Shaping a nanobody against a Brochothrix KTSC domain

The surface this nanobody covers is a patch of short helices, adjoining loops and a little strand on a KTSC domain-containing protein from Brochothrix. Every structure and every effect on binding described here comes from a prediction model, not from an experiment.

The target sequence is MNMHPVVSETISSIGYNQTKQELHVKLAATTYAYLNVPSYIFQGLMSAASKGEYYNVYIENSFEFRSVVEA

The starting nanobody is QVQLQESGGGLVQAGGSLRLSCAASGGTSSILYMAWFRQAPGKAREFAAGIIIANGRTDYEDSVKGRFTISRDNAKNTMYLQMNSLKPEDTAVYYCAALARVSDSDGYRPKLKYYWGKGTQVTVSS

In silico complex, binder last:
């Protein structure tokens, strides 16, 4: 999955897989993979003035997720 | 609790058409987004088509774009998937999904929750 750097105090990069509707959000050294995220939620995140606030409100507590383990 | 019931699946020859229906009940005014996902044998479930309830905007996975059309009858709380020019690779279990707002007065944050149908089988023979 291609991760794209973003300007945010809390999020360093974001990636999205449309086929799986899987949204990856990198926070510090940890990437969280959120499941079944509609593309309009991803588009809202990418266009948000505060990506951290958008994430906290619409994503963090709304979708199932897994941690992406990085060696 | 939102409940979803799919119908319209079956066996069809390649090049044929099917129309899937998903009837929603229970708490339907909280639904923000509805979608069809599909799972082919031995593959992960994948998004096929979705529709935003408030504005009717639709989105499609590339392999179905131009062949599948998602629509919704708001008066009947029913979503449809018109599938044309079907191919053997469209063979899958098709799941209806609804993303709804969950408002809990004891929770201080709104959140969204998915509700899922049981799925309907679509088989496209060559």

Residues are numbered sequentially along each chain, not by an antibody scheme. All changes are in the binder, and each candidate is built from and compared with the best design so far.

Do R57P and D59R make this a better binder? No, the prediction is a worse one. Both sit in CDR2. R57 only grazes target Q43, and proline makes no lasting contact. D59 hydrogen-bonds to target Q18 and S39, whereas arginine merely brushes S39 and Q43. Binder Y33 also loses its hydrogen bond to target Q21, so the loss of polar contacts is a likely cause.

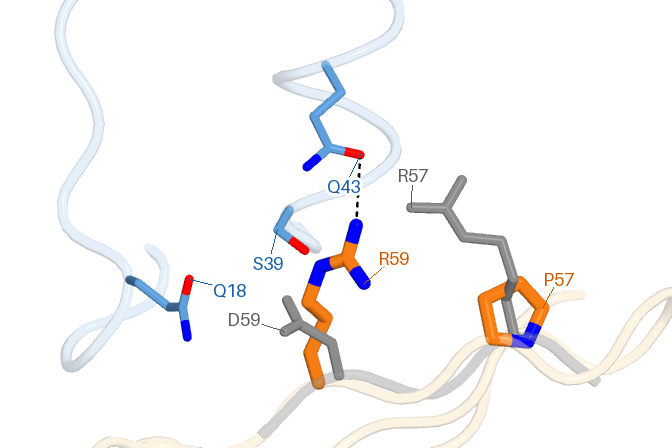
D59R and R57P are shown near target Q18, S39 and Q43, with old side chains gray, new ones orange and target residues blue. In every panel, a dashed line is a polar contact in that particular model; the text follows the consensus of the predictions, so the two can differ.

Which way does affinity move with L99R and K111D? Sharply downward, in the prediction. In CDR3, L99 rests against target P38 and F63, while K111 skims target N61 and S62. The candidate has no reliable docked position. Putting a charge against two nonpolar rings is a plausible cause, though the charge reversal at 111 may contribute.

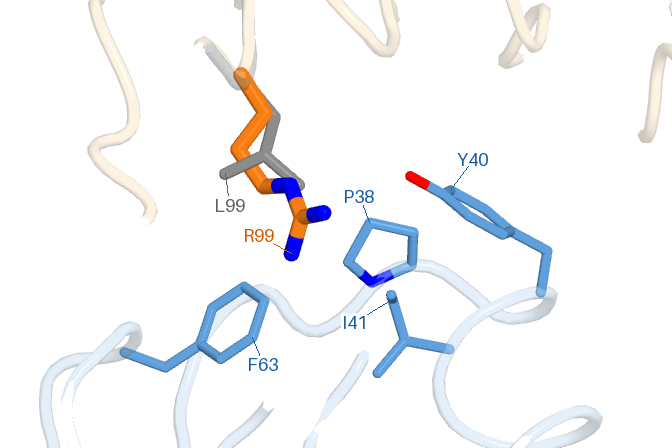
L99R is laid onto the earlier design's pose beside target P38, Y40, I41 and F63.

Does the candidate with L99F and L112F lose or gain affinity? It is predicted to lose a great deal. F99 keeps target P38 and F63 and adds I41. F112, also in CDR3, keeps the backbone hydrogen bond to target S62 but packs against Y58 instead of S62. Binder Y114 gains contact with target P38. These contacts do not explain the drop, although two larger rings may fit awkwardly.

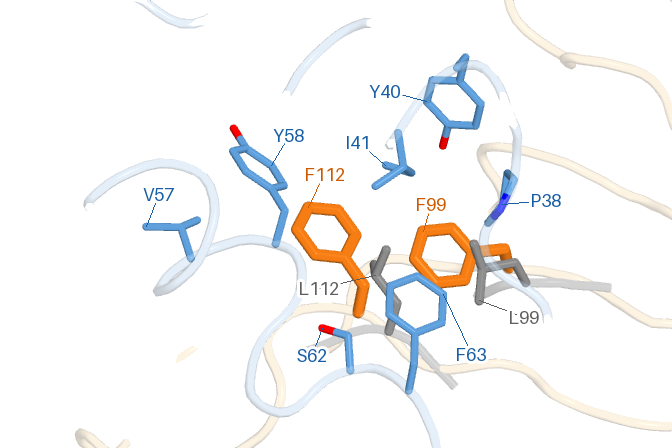
L99F and L112F appear among target P38, I41, Y58, S62 and F63.

What impact do Y33F, I52N and Y114L have on binding strength? Predicted strength decreases greatly, and the model cannot place the binder with confidence. Y33 in CDR1 hydrogen-bonds to target Q21 and lies against P38 and Y40. I52 in CDR2 also touches target Y40. Y114 in CDR3 hydrogen-bonds to the backbone of target N36 and packs against N36 and F63. The changes remove both tyrosine hydroxyls and make a nonpolar contact polar, and any of these could matter.

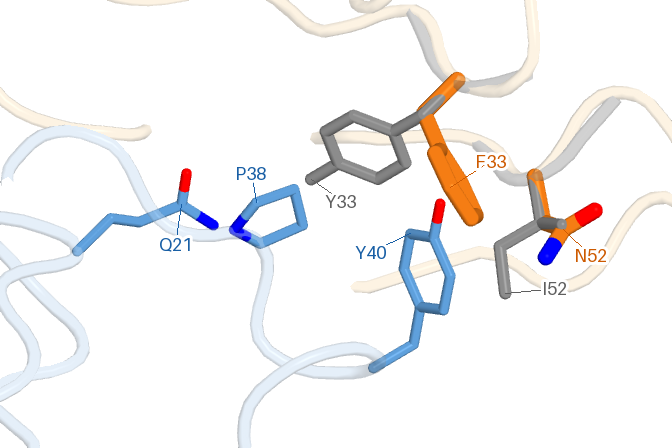
Y33F and I52N are overlaid on the earlier pose near target Q21, P38 and Y40.

Do L112Y and Y114S raise, lower or preserve binding? They lower predicted binding steeply, leaving the docking uncertain. Tyrosine adds bulk where L112 meets target S62. Serine keeps a hydroxyl at 114, but is probably too short to reach the backbone of target N36 or cover F63.

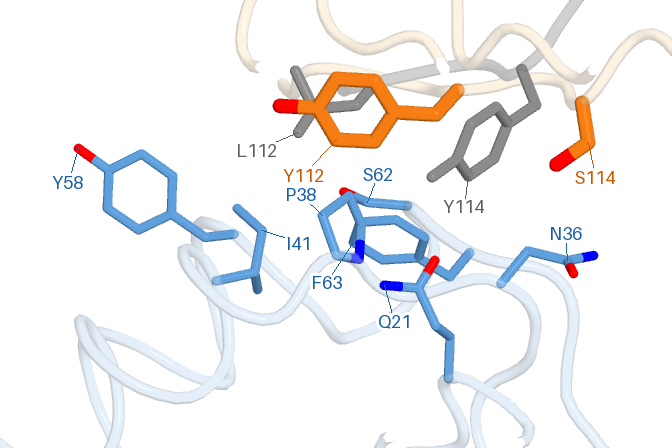
L112Y and Y114S are shown with target N36, Y58, S62 and F63.

Is the binder better with R57V and L99I? No, it is modelled as worse. V57 gives up arginine's faint contact with target Q43, while I99 still touches target P38 and F63. Binder Y33 again loses its bond to target Q21. Both candidates that replace R57 lose this bond, so R57 may help indirectly, although isoleucine's different branching could also be responsible here.

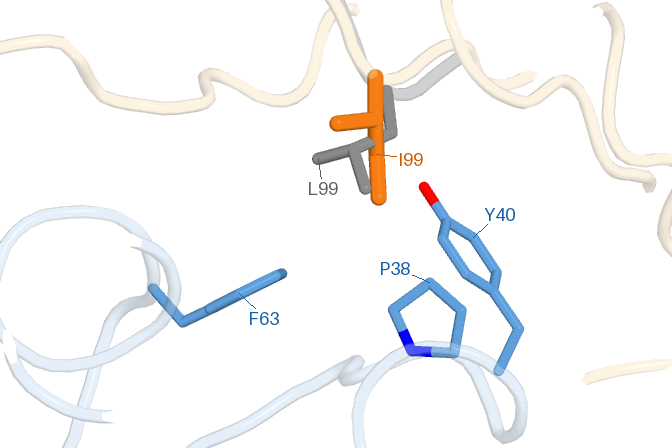
L99I is shown beside target P38, Y40 and F63.

In which direction do D59E and P110T move affinity? Upward, the model predicts. Glutamate keeps the negative charge and reaches one carbon farther, exchanging hydrogen bonds to target Q18 and S39 for bonds to Q21 and the S39 backbone. Position 110 in CDR3 only grazes target V57 either way, and framework W116 loses contact with target N36. The longer reach may explain the gain, though removing proline could also relax the loop. Both changes carry forward.

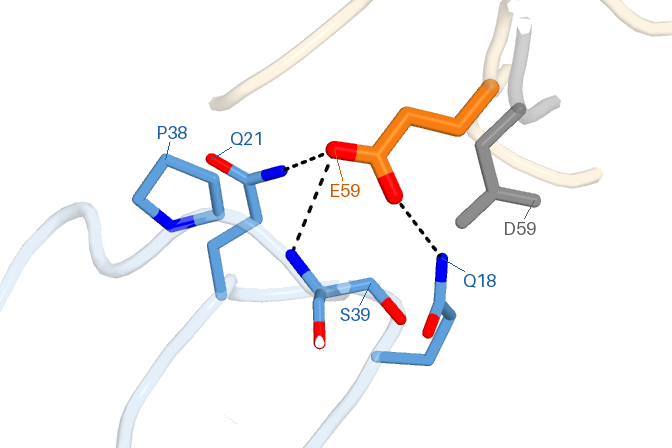
D59E is shown with target Q18, Q21, P38 and S39.

Is affinity lost or gained with Y33R and Y114F? Much is lost in the prediction, and no dependable pose emerges. Arginine replaces the ring lying on target P38 and Y40 with a flexible, charged chain. Phenylalanine keeps the ring at 114 but has no hydroxyl to offer the backbone of target N36. Either could be damaging.

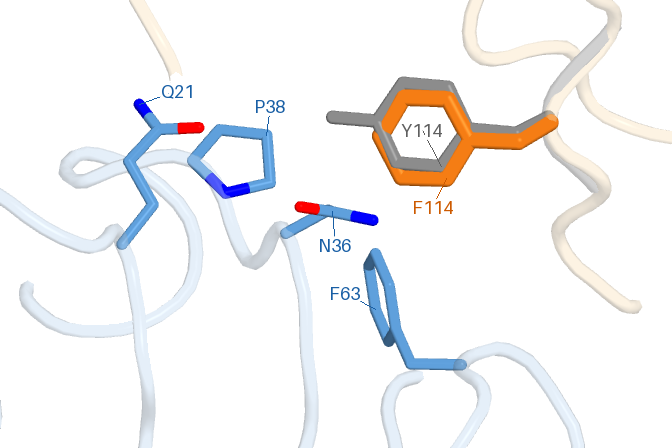
Y114F is laid onto the earlier pose near target Q21, N36, P38 and F63.

How do Y33R, L99Y and L112I affect binding strength? Computed strength falls a long way, with no trustworthy placement of the binder. Besides losing the Y33 ring, this candidate puts a larger, partly polar side chain against target P38 and F63. It also reshapes L112, which in the best design so far touches target S62 and F63. The three effects cannot be separated.

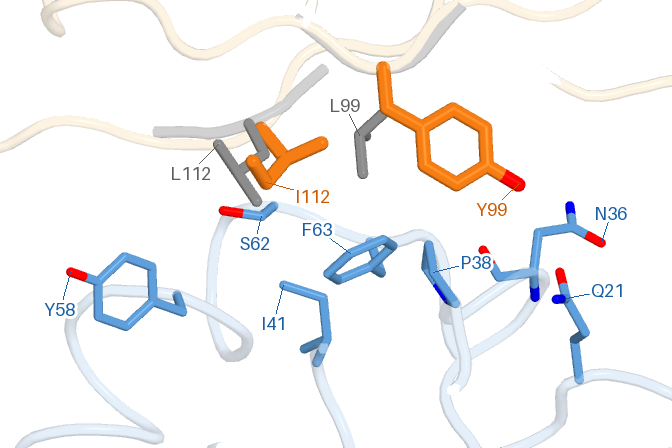
L112I and L99Y are overlaid on the earlier pose among target P38, I41, S62 and F63.

Take I52V with K111R: is binding raised, lowered or preserved? It is raised, according to the model. Valine is smaller than isoleucine but still packs against target Y40. Where lysine only skims target N61 and S62, arginine settles against N61. Its broad, flat end suits an asparagine amide and may account for the gain, though valine could share the credit. Both changes are kept.

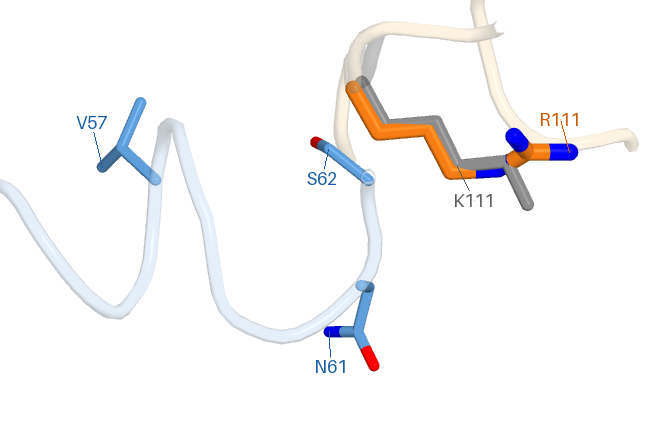
K111R is shown near target V57, N61 and S62.

Do R111Y and Y114G give a better binder? No, a far worse one is predicted, and its position on the target is unresolved. Tyrosine replaces the arginine resting on target N61. Glycine removes the whole side chain that spans target N36 and F63, which probably leaves a gap and loosens CDR3.

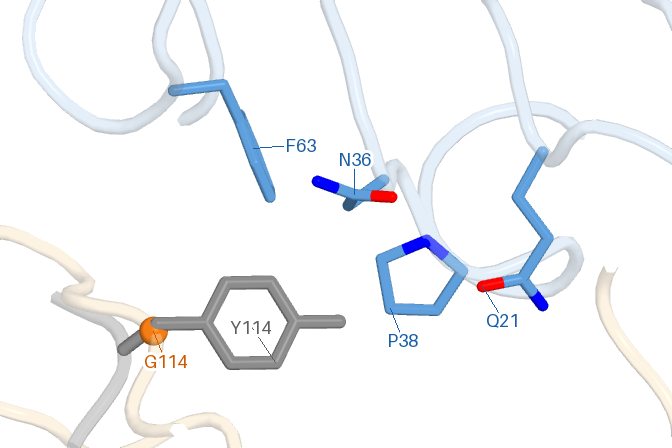
Y114G is shown with target Q21, N36, P38 and F63.

Where does affinity go with Y33W and R101T? Downward, as computed. Tryptophan still covers target P38 and Y40 but makes no hydrogen bond to Q21. Position 101 in CDR3 has no lasting target contact before or after. Binder E59 gains a bond to the backbone of target Y40, yet the candidate still falls behind, suggesting that an aromatic ring at 33 does only part of tyrosine's job.

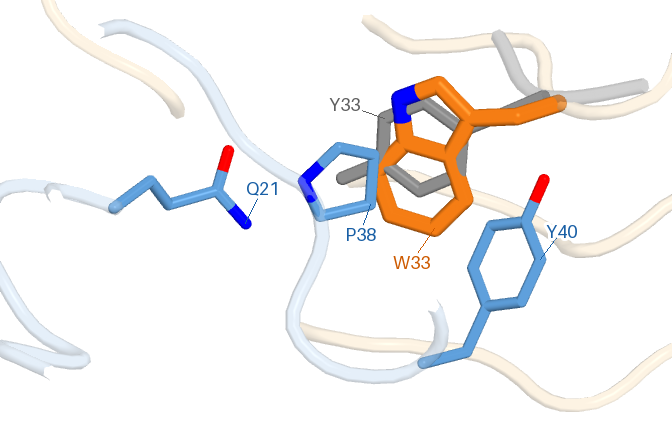
Y33W is shown against target Q21, P38 and Y40.

Does a candidate carrying L99S and Y114H lose or gain affinity? It loses heavily in the prediction, with no convincing docked structure. Serine offers little nonpolar surface to target P38 and F63. Histidine can hydrogen-bond, but is shorter than tyrosine and may miss the backbone of target N36. Both changes probably leave target F63 less covered.

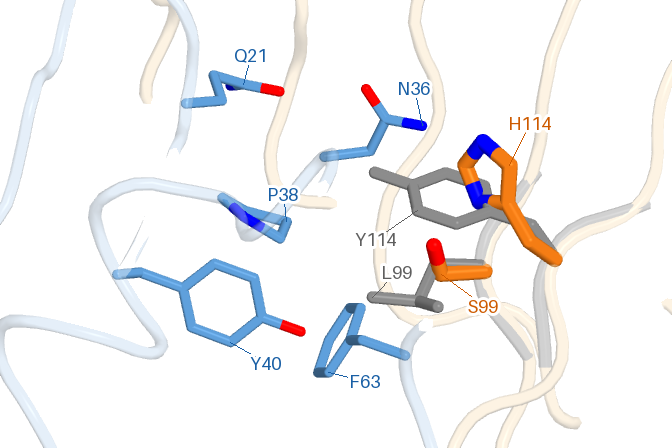
Y114H and L99S are laid onto the earlier pose near target N36, P38 and F63.

What do L112G and Y114K do to binding strength? Expected strength decreases sharply, and the model settles on no clear arrangement. Glycine could still make the backbone bond to target S62, but has no side chain to pack against S62 or F63. Lysine is probably a poor substitute for a flat ring over target N36 and F63.

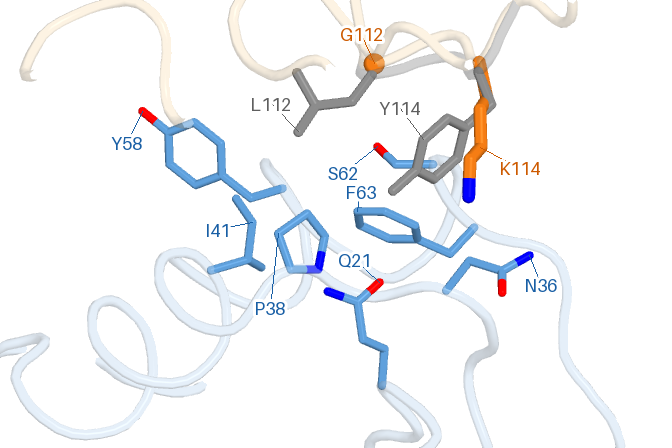
Y114K and L112G are overlaid on the earlier pose beside target N36, S62 and F63.

Do L32Y and L112D raise, lower or preserve binding? They lower modelled binding greatly, and the pose is in doubt. L32 in CDR1 only brushes target Y40, and tyrosine adds bulk there. Aspartate puts a charge where L112 lies against target S62 and F63. Shielding that charge from water is probably costly, though Y32 may share the blame.

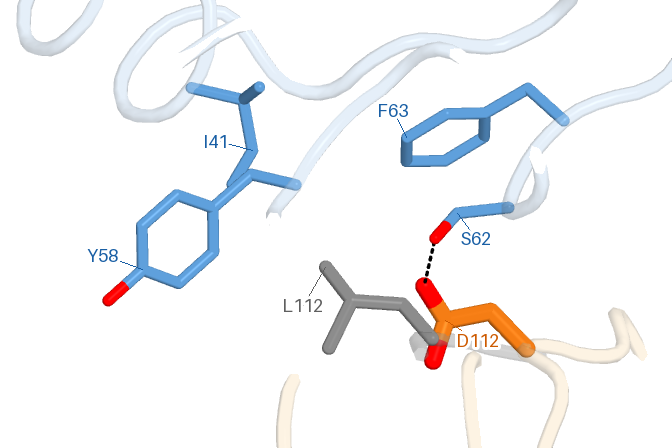
L112D is shown among target I41, Y58, S62 and F63.

Would L99W and L112Q make a better binder? No, a much worse one by prediction, again without reliable docking. Both leucines touch target F63. Tryptophan may be too large for the space beside target P38, while glutamine brings a polar amide to a largely nonpolar spot.

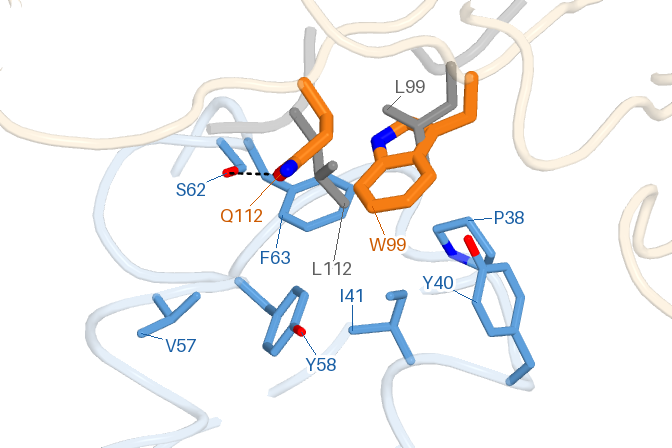
L99W and L112Q are shown with target P38, I41, Y58, S62 and F63.

Which way do Y33V and Y114L shift affinity? Far downward in the model, which cannot position the binder with any certainty. Both replacements are hydrophobic, but neither has a ring or a side chain able to hydrogen-bond to target Q21 or the N36 backbone. Hydrophobicity alone appears insufficient for this pair of positions.

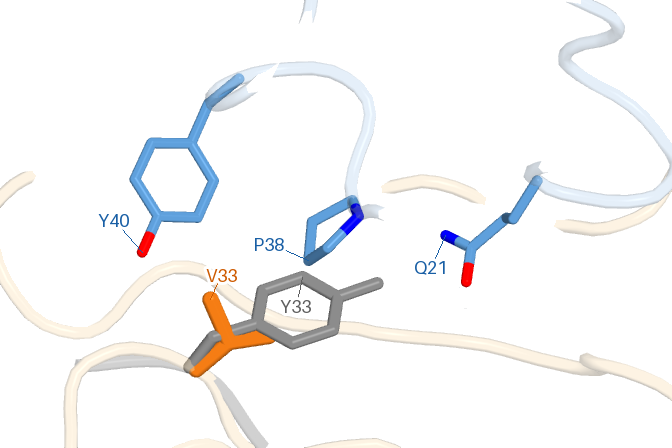
Y33V is laid onto the earlier pose near target Q21, P38 and Y40.

With L32E, A54K and R109I, is affinity lost or gained? Predicted affinity is gained. E32 turns a faint touch on target Y40 into a hydrogen bond, a natural pairing of carboxylate and tyrosine. R109 in CDR3, which initially contacts target N56, has no steady partner in the best design so far, whereas I109 packs against nonpolar target V57. Position 54 in CDR2 makes no lasting contact either way. Binder E59 adds a bond to target S39, and binder L112 shifts its packing from target S62 to I41 and Y58. The new contacts plausibly explain the gain, though no change is tested alone. All three carry forward.

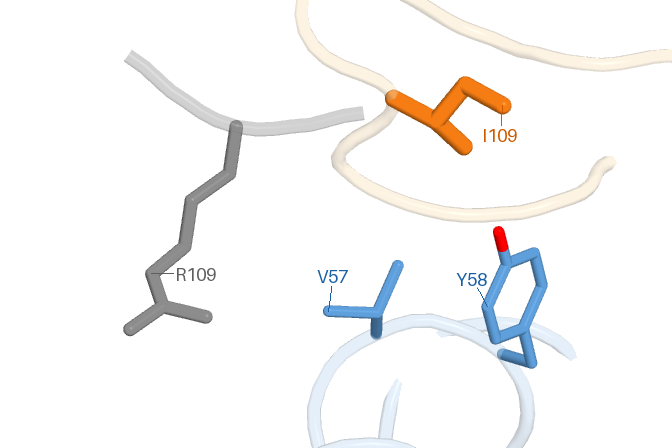
R109I is shown beside target V57 and Y58, with the old binder laid onto the new pose.

What is the impact of Y33V, R111K and L112M on binding strength? Predicted strength decreases greatly. V33 still touches target P38 and Y40 but loses the bond to Q21. K111 only skims target V57, N61 and S62, where arginine packs against N61. M112 keeps target Y58 and the backbone bond to S62, but trades packing on I41 for S62. Binder E32, E59 and I109 gain packing on target Y40, S39 and Y58, respectively, which apparently does not make up for the losses.

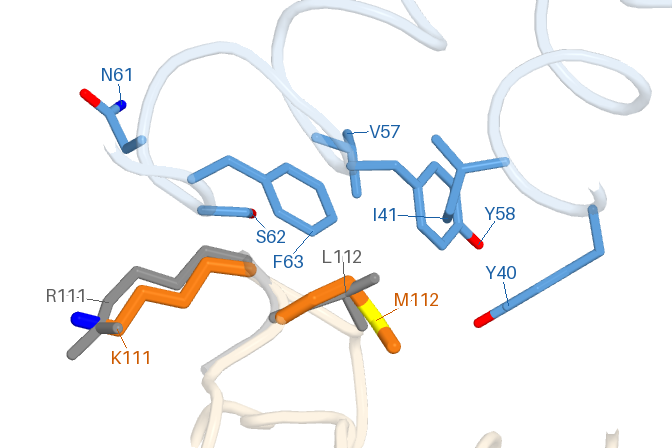
L112M and R111K are shown among target I41, V57, Y58, N61 and S62.

The best design overall carries L32E, I52V, A54K, D59E, R109I, P110T and K111R. It is predicted to bind far better than the start, and its interface is modelled with confidence.

Its sequence is QVQLQESGGGLVQAGGSLRLSCAASGGTSSIEYMAWFRQAPGKAREFAAGIVIKNGRTEYEDSVKGRFTISRDNAKNTMYLQMNSLKPEDTAVYYCAALARVSDSDGYITRLKYYWGKGTQVTVSS

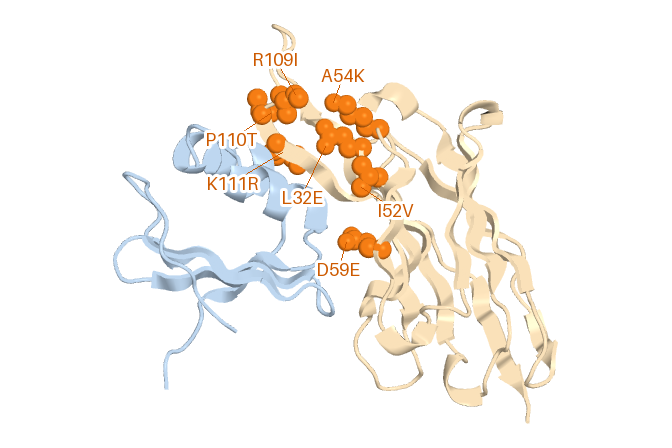
The whole final complex has the target in pale blue, the binder in pale orange and side chains that differ from the start as orange spheres.

For this target, the predictions favor a core of two tyrosines and two leucines. Binder Y33 bonds to target Q21 while covering P38 and Y40, and binder Y114 bonds to the target N36 backbone while covering N36 and F63. Binder L99 fits against target P38 and F63, and binder L112 meets target I41 and Y58 while its backbone bonds to S62. Framework F37 and F47 add packing on target N36 and Q21.

Around that core, the predictions favor glutamate at 32 for target Y40, glutamate at 59 for target Q21 and S39, a compact nonpolar side chain at 52 for target Y40, isoleucine at 109 for target V57, and arginine at 111 for target N61. They argue against replacing either tyrosine, against charge, extra bulk or very small side chains at 99 and 112, and against arginine at 59. Because every candidate combines changes, these preferences are inferences, but all the predicted gains come from leaving the four core residues intact and adjusting the positions around them.